# Fitting a nanobody to a helical face of Rex

How does a binder cover an aromatic patch when acidic side chains sit right beside it? Nonpolar surface gains from burial, whereas a carboxylate pays for losing its water unless new hydrogen bonds compensate. That was the problem posed by a mostly helical site on the redox-sensing transcriptional repressor Rex from Bacteroidota.

The target sequence: MTKATKVIAVRKNKKQVPEPTLRRLPGYLFFLEKVREKGVMNISAPSIGKELKCDPTQVVKDLAFTGVKGKPRVGYNTYELCHALEKFLGFNQVNEAFLVGAGNLGSALMAYQENQTLGLKVIAAFDVDEKKIGQNIGNTPVLEYNKLFHLSNRLDVEIAILTTPNNVAQEVAEDLVNCGVKAIWNFTHEILDLPDHIIVQNTSMSSSTAVLLQRLNDSKK

The starting nanobody: AVQLQASGGGFVQPGGSLRLSCAASGFTLSYNVMGWFRQAPGKEREFVSSIMASGLGKNYADSVKGRFTISRDNSKNTVYLQMNSLRAEDTATYYCAKVQLDPDKYIGDYWGQGTQVTVSS

Structure prediction before any mutation:
Amino acid sequence: MTKATKVIAVRKNKKQVPEPTLRRLPGYLFFLEKVREKGVMNISAPSIGKELKCDPTQVVKDLAFTGVKGKPRVGYNTYELCHALEKFLGFNQVNEAFLVGAGNLGSALMAYQENQTLGLKVIAAFDVDEKKIGQNIGNTPVLEYNKLFHLSNRLDVEIAILTTPNNVAQEVAEDLVNCGVKAIWNFTHEILDLPDHIIVQNTSMSSSTAVLLQRLNDSKK
Amino acid sequence: AVQLQASGGGFVQPGGSLRLSCAASGFTLSYNVMGWFRQAPGKEREFVSSIMASGLGKNYADSVKGRFTISRDNSKNTVYLQMNSLRAEDTATYYCAKVQLDPDKYIGDYWGQGTQVTVSS
Repeated sequence: MTKATKVIAVRKNKKQVPEPTLRRLPGYLFFLEKVREKGVMNISAPSIGKELKCDPTQVVKDLAFTGVKGKPRVGYNTYELCHALEKFLGFNQVNEAFLVGAGNLGSALMAYQENQTLGLKVIAAFDVDEKKIGQNIGNTPVLEYNKLFHLSNRLDVEIAILTTPNNVAQEVAEDLVNCGVKAIWNFTHEILDLPDHIIVQNTSMSSSTAVLLQRLNDSKK
Repeated sequence: AVQLQASGGGFVQPGGSLRLSCAASGFTLSYNVMGWFRQAPGKEREFVSSIMASGLGKNYADSVKGRFTISRDNSKNTVYLQMNSLRAEDTATYYCAKVQLDPDKYIGDYWGQGTQVTVSS
């Protein structure tokens, strides 16, 4: 009982970062990288807020999660802040991932990930289409889908990018979970029904397009 | 209780066909890799075929490839094995099981009673 209690207490030490903050942090980093490239040594929260259309008080609250503090009247050291943001977001290391569905979108993501600026490296892709199986996209092979079960165990890969057609997305996600995947980057339109411990990040090109078109329509009076 | 009940075995001549069924109770097939194994008298139980939850990933032992087809119907909580072009060496008790994740081999779980397949020359 005493050892079980100690284990439980240790595992309760978790950080809770608001989702809106997590959504804004990459934008700060991408802007600050440009500022750093220009050789600017310090930047204020108001300047960051102006660029990203975010209240300076919110910028300070968001950046506090990284552990970096601004100095009064000087602001933040740009190099220190970029480094802290990269570390906090996990962009300072490469995380191996599988990709399932090597169609046009999946292939583009594999090509994009080759520069490793996002902290992910697709090490294998899986597809059922014989035309795609056996090809490489960059240095990354496209493998038969039936290899997923065995290879995921051998390679201990915990991250998968899901770019299949919508009509198989749920079942493929279930296969990925059974193969030991713990985090899925979902590019399909499907709302995945998975155990609560599985991390799902949803990205939809159609949702982004719909927002754009609605905002355009609204601007026409 | 969890139960996997295999059925559909019988006597068949070489070159014949049989279709095995595996019904699950007390447990759903969702999220699970399912498989067929077989055991001939005096031999170790060996892997025959597996199928992932999606139905997209199927694997076969070399000895049955091209002759056997695994399938599943999640709505009926059932797995099937279509066995064609049967040979004498296919004679065995066939079991269905949940397949465990292992780097080098197929390991079954939740064994039920098997179904006997006898191919007589």

Every structure here was predicted and every outcome computed from the modelled interface, with nothing measured. Numbering runs sequentially along each chain, without an antibody scheme. The nanobody has 121 residues, so every higher number belongs to Rex.

Target Phe149 lay beside an acidic row of Glu171, Glu174 and Asp175, facing the nanobody's three binding loops, CDR1 to CDR3. Each design was made from, and compared with, the best so far, called the incumbent.

## Methionine 52 to arginine, glycine 57 to aspartate

The variant with Arg52 and Asp57 behaved as a compromised binder in the prediction. In CDR2, Met52 had rested against target Phe149 and Asp175, while Gly57 had grazed Tyr145 and Asn146. No reliable pose emerged. Burying charge beside aromatic rings may have been costly, though either swap could have been responsible.

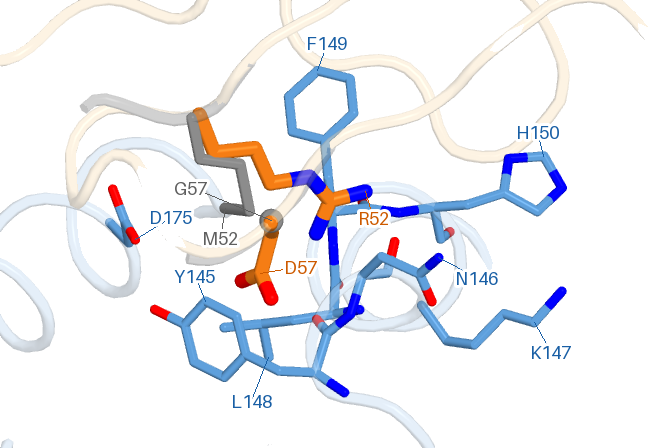
Arg52 and Asp57 laid onto the earlier pose near target Tyr145, Phe149 and Asp175, with old side chains gray, new ones orange and target residues blue. Dashes in these pictures mark polar contacts in a single prediction; the text follows the consensus of the predictions, so the two can differ.

## Serine 30 to arginine, serine 54 to phenylalanine

Introducing Arg30 and Phe54 brought a decline in predicted binding. Ser30 in CDR1 had only brushed target Glu174, but Ser54 in CDR2 had touched Glu171 and hydrogen-bonded to Asp175 through both backbone and side chain. The variant could not be placed with confidence. Phenylalanine's bulk and lack of a hydroxyl offered a plausible explanation.

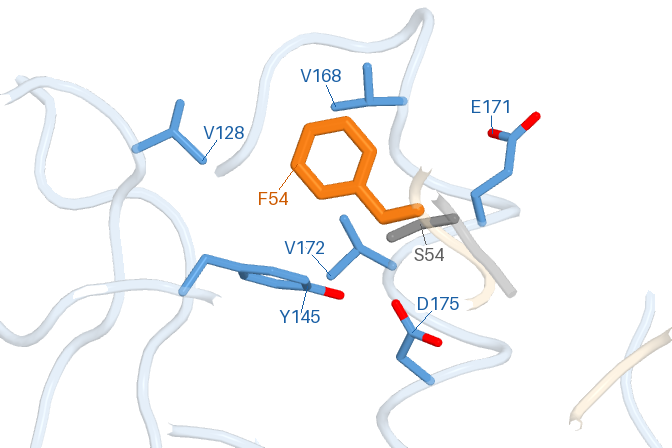
Serine 54 to phenylalanine, with target Glu171, Val172 and Asp175.

## Valine 33 to threonine, alanine 53 to tyrosine

Together, Thr33 and Tyr53 appeared beneficial to modelled binding. Thr33 in CDR1 kept valine's contact with target Phe149 and added a hydrogen bond to Asn178. Tyr53 in CDR2 retained the backbone bond to Asp175 and laid its ring against Glu171 and Glu174. Either addition might have helped, and both swaps were carried forward.

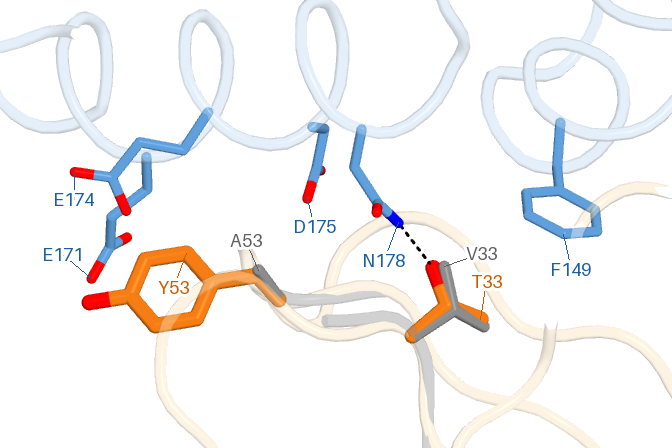
Valine 33 to threonine and alanine 53 to tyrosine, with target Phe149, Glu171, Glu174 and Asn178.

## Proline 103 to alanine

For the Ala103 variant, computed binding was stronger than the incumbent's. Pro103 in CDR3 had leaned on target Asn153 and made a backbone hydrogen bond to Arg154, whereas alanine merely skimmed Asn153. Elsewhere, binder Met52 gained Leu148, and Leu101 traded Cys179 for His150. Removing proline's rigid ring may have let the interface settle differently. This design became the incumbent.

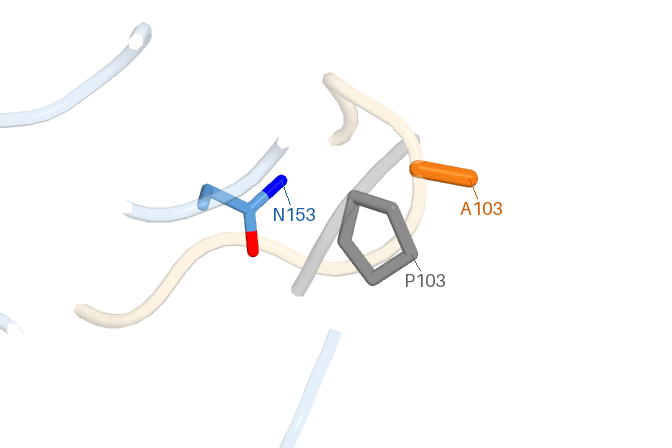
Proline 103 to alanine, with target Asn153.

## Tyrosine 53 to phenylalanine, aspartate 104 to lysine

The design carrying Phe53 and Lys104 was modelled as a poorer binder. Phenylalanine preserved tyrosine's contacts. In CDR3, however, Asp104's salt bridge to target Arg154 disappeared, and lysine scarcely reached Asn153. The charge reversal was the likelier cause, although it was not tested alone.

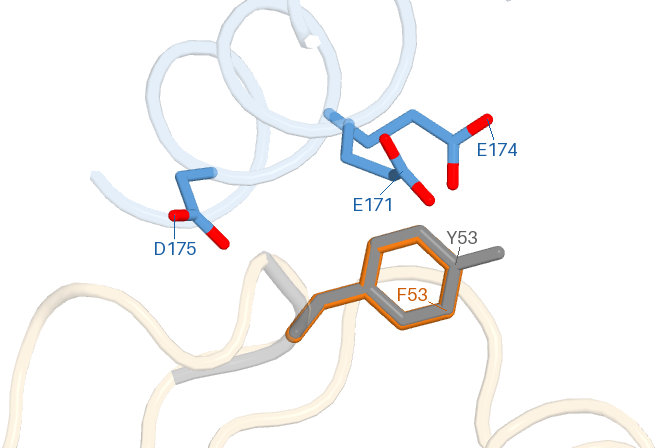
Tyrosine 53 to phenylalanine, with target Glu171, Glu174 and Asp175.

## Tyrosine 31 to aspartate, alanine 103 to glycine

Putting in Asp31 and Gly103 produced no real shift in predicted binding. Tyr31 in CDR1 had lain against target Glu174 and Pro195, with a backbone bond to Asn178, and aspartate left only faint contacts. Gly103 gained a backbone hydrogen bond to Asn153, so a loss and a gain may have cancelled. The incumbent stayed.

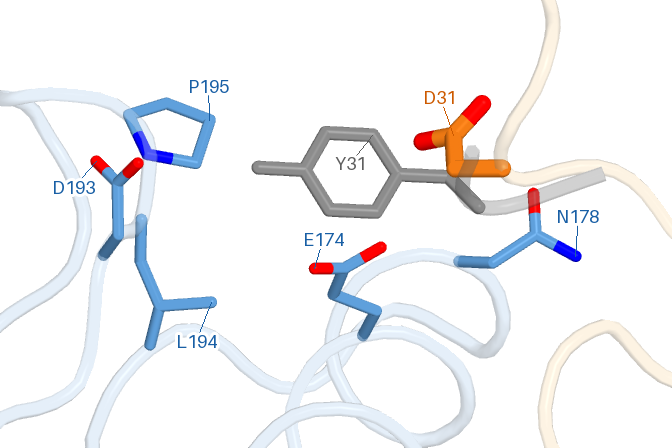
Tyrosine 31 to aspartate, with target Glu174, Asn178 and Pro195.

## Glycine 57 to threonine

Thr57 alone appeared severely detrimental to computed binding. Glycine had made only glancing contact with target Tyr145 and Asn146, yet its replacement left no trustworthy pose. Those contacts did not explain so large a drop. CDR2 may have needed glycine's small size or unusual backbone freedom.

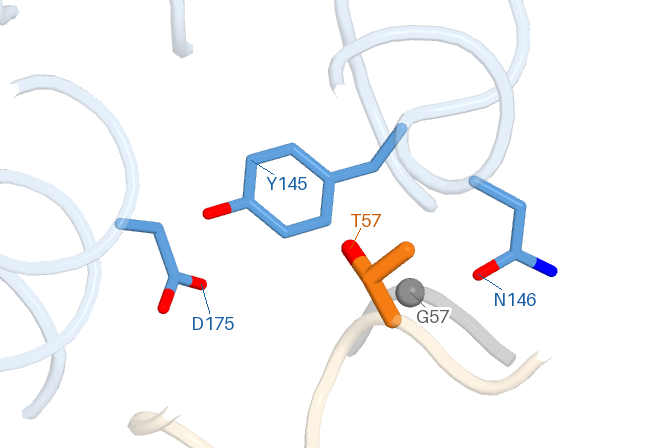
Glycine 57 to threonine, with target Tyr145, Asn146 and Asp175.

## Methionine 52 to phenylalanine, lysine 58 to proline

With Phe52 and Pro58, expected binding was weaker than the incumbent's. Phenylalanine kept methionine's partners and added target Tyr145 and Cys179. Proline, which has no backbone amide hydrogen, lost Lys58's backbone bond to Asn146, and binder Tyr31 came off Pro195. Broader contact at one position did not guarantee a better interface.

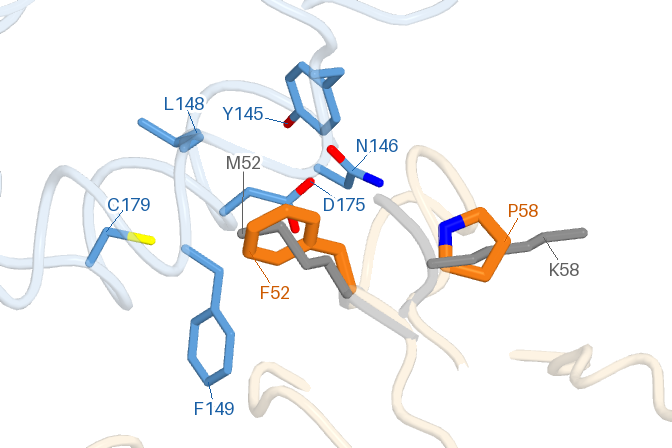
Methionine 52 to phenylalanine and lysine 58 to proline, with target Tyr145, Asn146, Phe149 and Cys179.

## Lysine 58 to proline, glutamine 100 to glycine

The Pro58 and Gly100 variant behaved as a badly compromised binder in the calculation. Lys58 had supplied the backbone bond to target Asn146, while Gln100 in CDR3 had hardly met Phe149. With no dependable pose, the cause remained open, though stiffening one loop and loosening another could have distorted both.

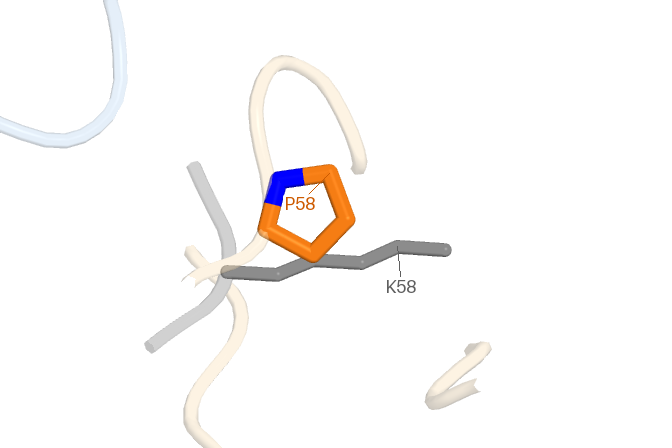
Lysine 58 to proline, with no target residue near enough to draw.

## Tyrosine 31 to aspartate, tyrosine 53 to arginine

Introducing Asp31 and Arg53 gave a steep decline in predicted binding. Both tyrosines had contacted target Glu174, with Tyr31 also reaching Pro195 and Tyr53 reaching Glu171. Arginine might seem suited to those acids, but the complex could not be modelled reliably. Asp31 had been tolerated alongside Gly103, which cast suspicion on arginine or on losing both rings together.

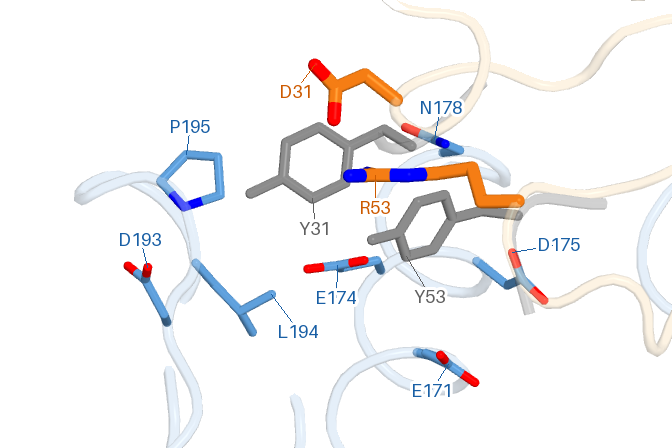
Tyrosine 31 to aspartate and tyrosine 53 to arginine, with target Glu171, Glu174 and Pro195.

## Serine 54 to aspartate

Asp54 looked highly detrimental to modelled binding. Serine had hydrogen-bonded to target Asp175 while sitting against Glu171, and the variant had no convincing pose. Aspartate probably put a repelling charge where a hydrogen-bond donor had been. Together with the Phe54 design, this suggested a need for a small, neutral donor.

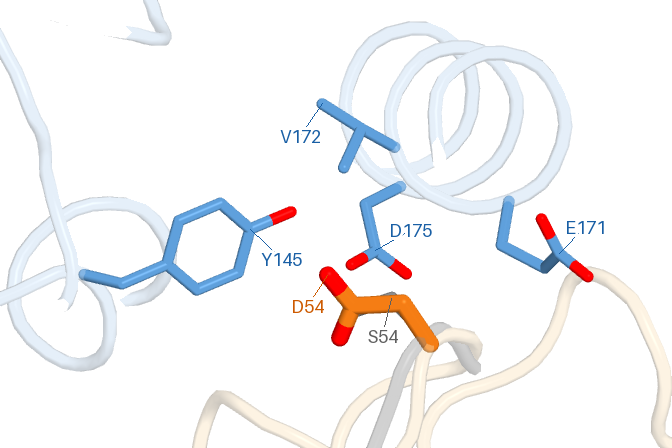
Serine 54 to aspartate, laid onto the earlier pose near target Glu171 and Asp175.

## Tyrosine 31 to asparagine, leucine 56 to proline

For the Asn31 and Pro56 design, computed binding was far weaker than the incumbent's. Tyr31 had covered target Glu174 and Pro195, and Leu56 in CDR2 had nestled against Val128 and Tyr145. The new arrangement was uncertain. Both swaps plausibly cost nonpolar contact, and proline may also have bent the loop.

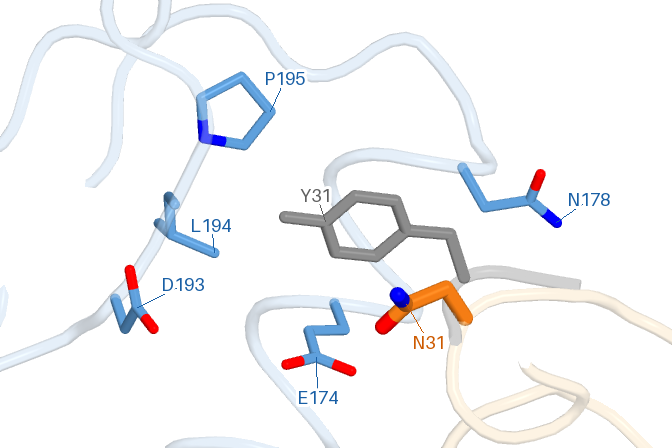
Tyrosine 31 to asparagine, laid onto the earlier pose near target Glu174 and Pro195.

## Asparagine 59 to leucine, alanine 103 to isoleucine

The variant with Leu59 and Ile103 came out as a poorer predicted binder. Leu59 in CDR2 pressed against target Asn146 and His150, which asparagine had only brushed. Ile103, like alanine, made little contact with Asn153. The contacts did not account for the decline.

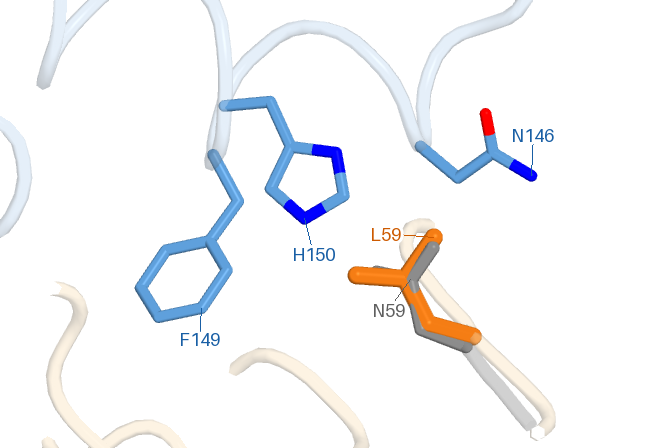
Asparagine 59 to leucine, with target Asn146, Phe149 and His150.

## Threonine 33 to methionine, leucine 56 to tryptophan

Bringing in Met33 and Trp56 led to a large fall in expected binding. Thr33 had touched target Phe149 and bonded to Asn178, while Leu56 had fitted against Val128 and Tyr145. No credible pose remained. Both replacements were larger, so crowding at either position was a reasonable guess.

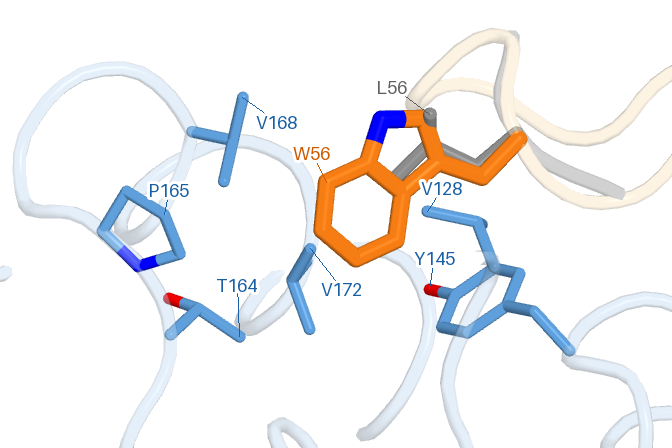
Leucine 56 to tryptophan, with target Val128, Tyr145 and Val168.

## Lysine 58 to asparagine, tyrosine 106 to serine

Asn58 with Ser106 appeared very damaging to computed binding. Asparagine kept the backbone bond to target Asn146. Tyr106 in CDR3 had rested on Phe149 and hydrogen-bonded to His150, but serine scarcely reached either. That pointed toward the lost tyrosine without clearing the other swap.

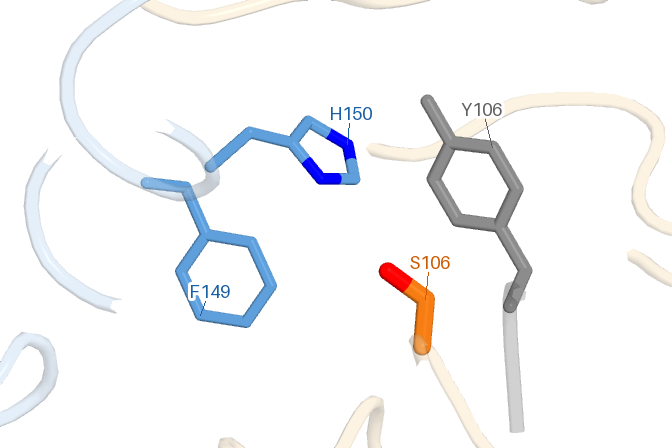
Tyrosine 106 to serine, with target Phe149 and His150.

## Tyrosine 106 to isoleucine

With Ile106 alone, predicted binding was weaker than the incumbent's. Isoleucine lost the contact with target Phe149 and the hydrogen bond to His150, although binder Asp104 gained packing against Arg154. Hydrophobicity apparently could not replace tyrosine's reach and hydroxyl.

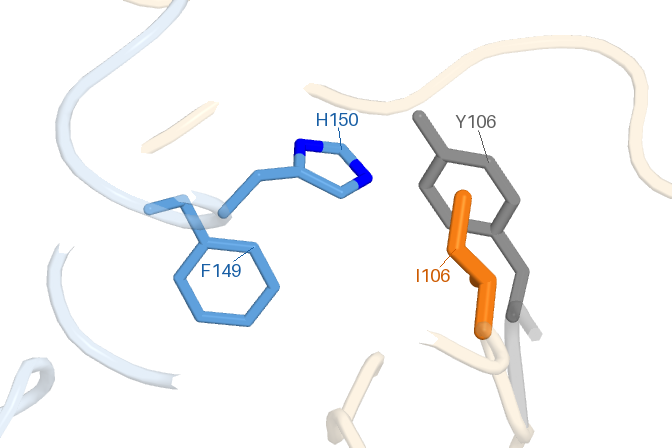
Tyrosine 106 to isoleucine, with target Phe149 and His150.

## Threonine 33 to valine, tyrosine 53 to alanine

The variant restoring Val33 and Ala53 behaved as an improved binder in the prediction and became the incumbent. It gave up Thr33's hydrogen bond to target Asn178 and Tyr53's contacts with the glutamates. Meanwhile, binder Tyr31 exchanged its bond to Asn178 for one to the backbone of Asp193, and Ser54 gained Val172.

The opposite swaps had been favored while Pro103 was present. Their effect may have depended on CDR3, or the reversal may have reflected uncertainty in the predictions.

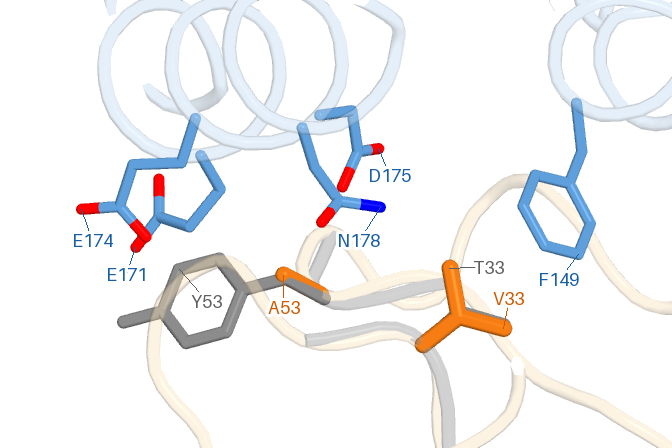
Threonine 33 to valine and tyrosine 53 to alanine, with target Phe149, Glu171, Glu174 and Asn178.

## What this face of Rex wants

That last design was the best overall: AVQLQASGGGFVQPGGSLRLSCAASGFTLSYNVMGWFRQAPGKEREFVSSIMASGLGKNYADSVKGRFTISRDNSKNTVYLQMNSLRAEDTATYYCAKVQLDADKYIGDYWGQGTQVTVSS

It differed from the start only by proline 103 to alanine, yet its predicted binding was far better. Confidence in its modelled interface was moderate.

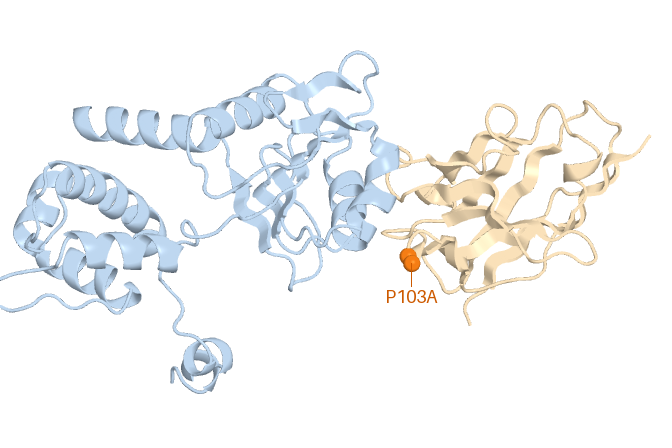
The final complex, with Rex pale blue, the nanobody pale orange and the changed side chain, Ala103, as orange spheres.

The predictions favored moderately sized nonpolar side chains around target Phe149, supplied by binder Val33, Met52, Val99 and Leu101, with Leu56 covering Val128 and Tyr145. At the acidic row they favored neutral hydrogen bonds, from Ser54 and the backbone of Ala53 to Asp175. Binder Lys58 and Asn59 bonded to Asn146. Tyrosines combined packing with hydrogen bonding, Tyr31 along the target's Asp193 to Pro195 loop and Tyr106 at His150.

Alanine was preferred to proline at binder position 103, and glycine to threonine at 57. Single swaps also argued against an acid at 54 and against replacing the ring at 106. Paired swaps gave more tentative warnings about charge at 52 or 53, bulk at 33, 54 or 56, lysine at 104, and proline in CDR2.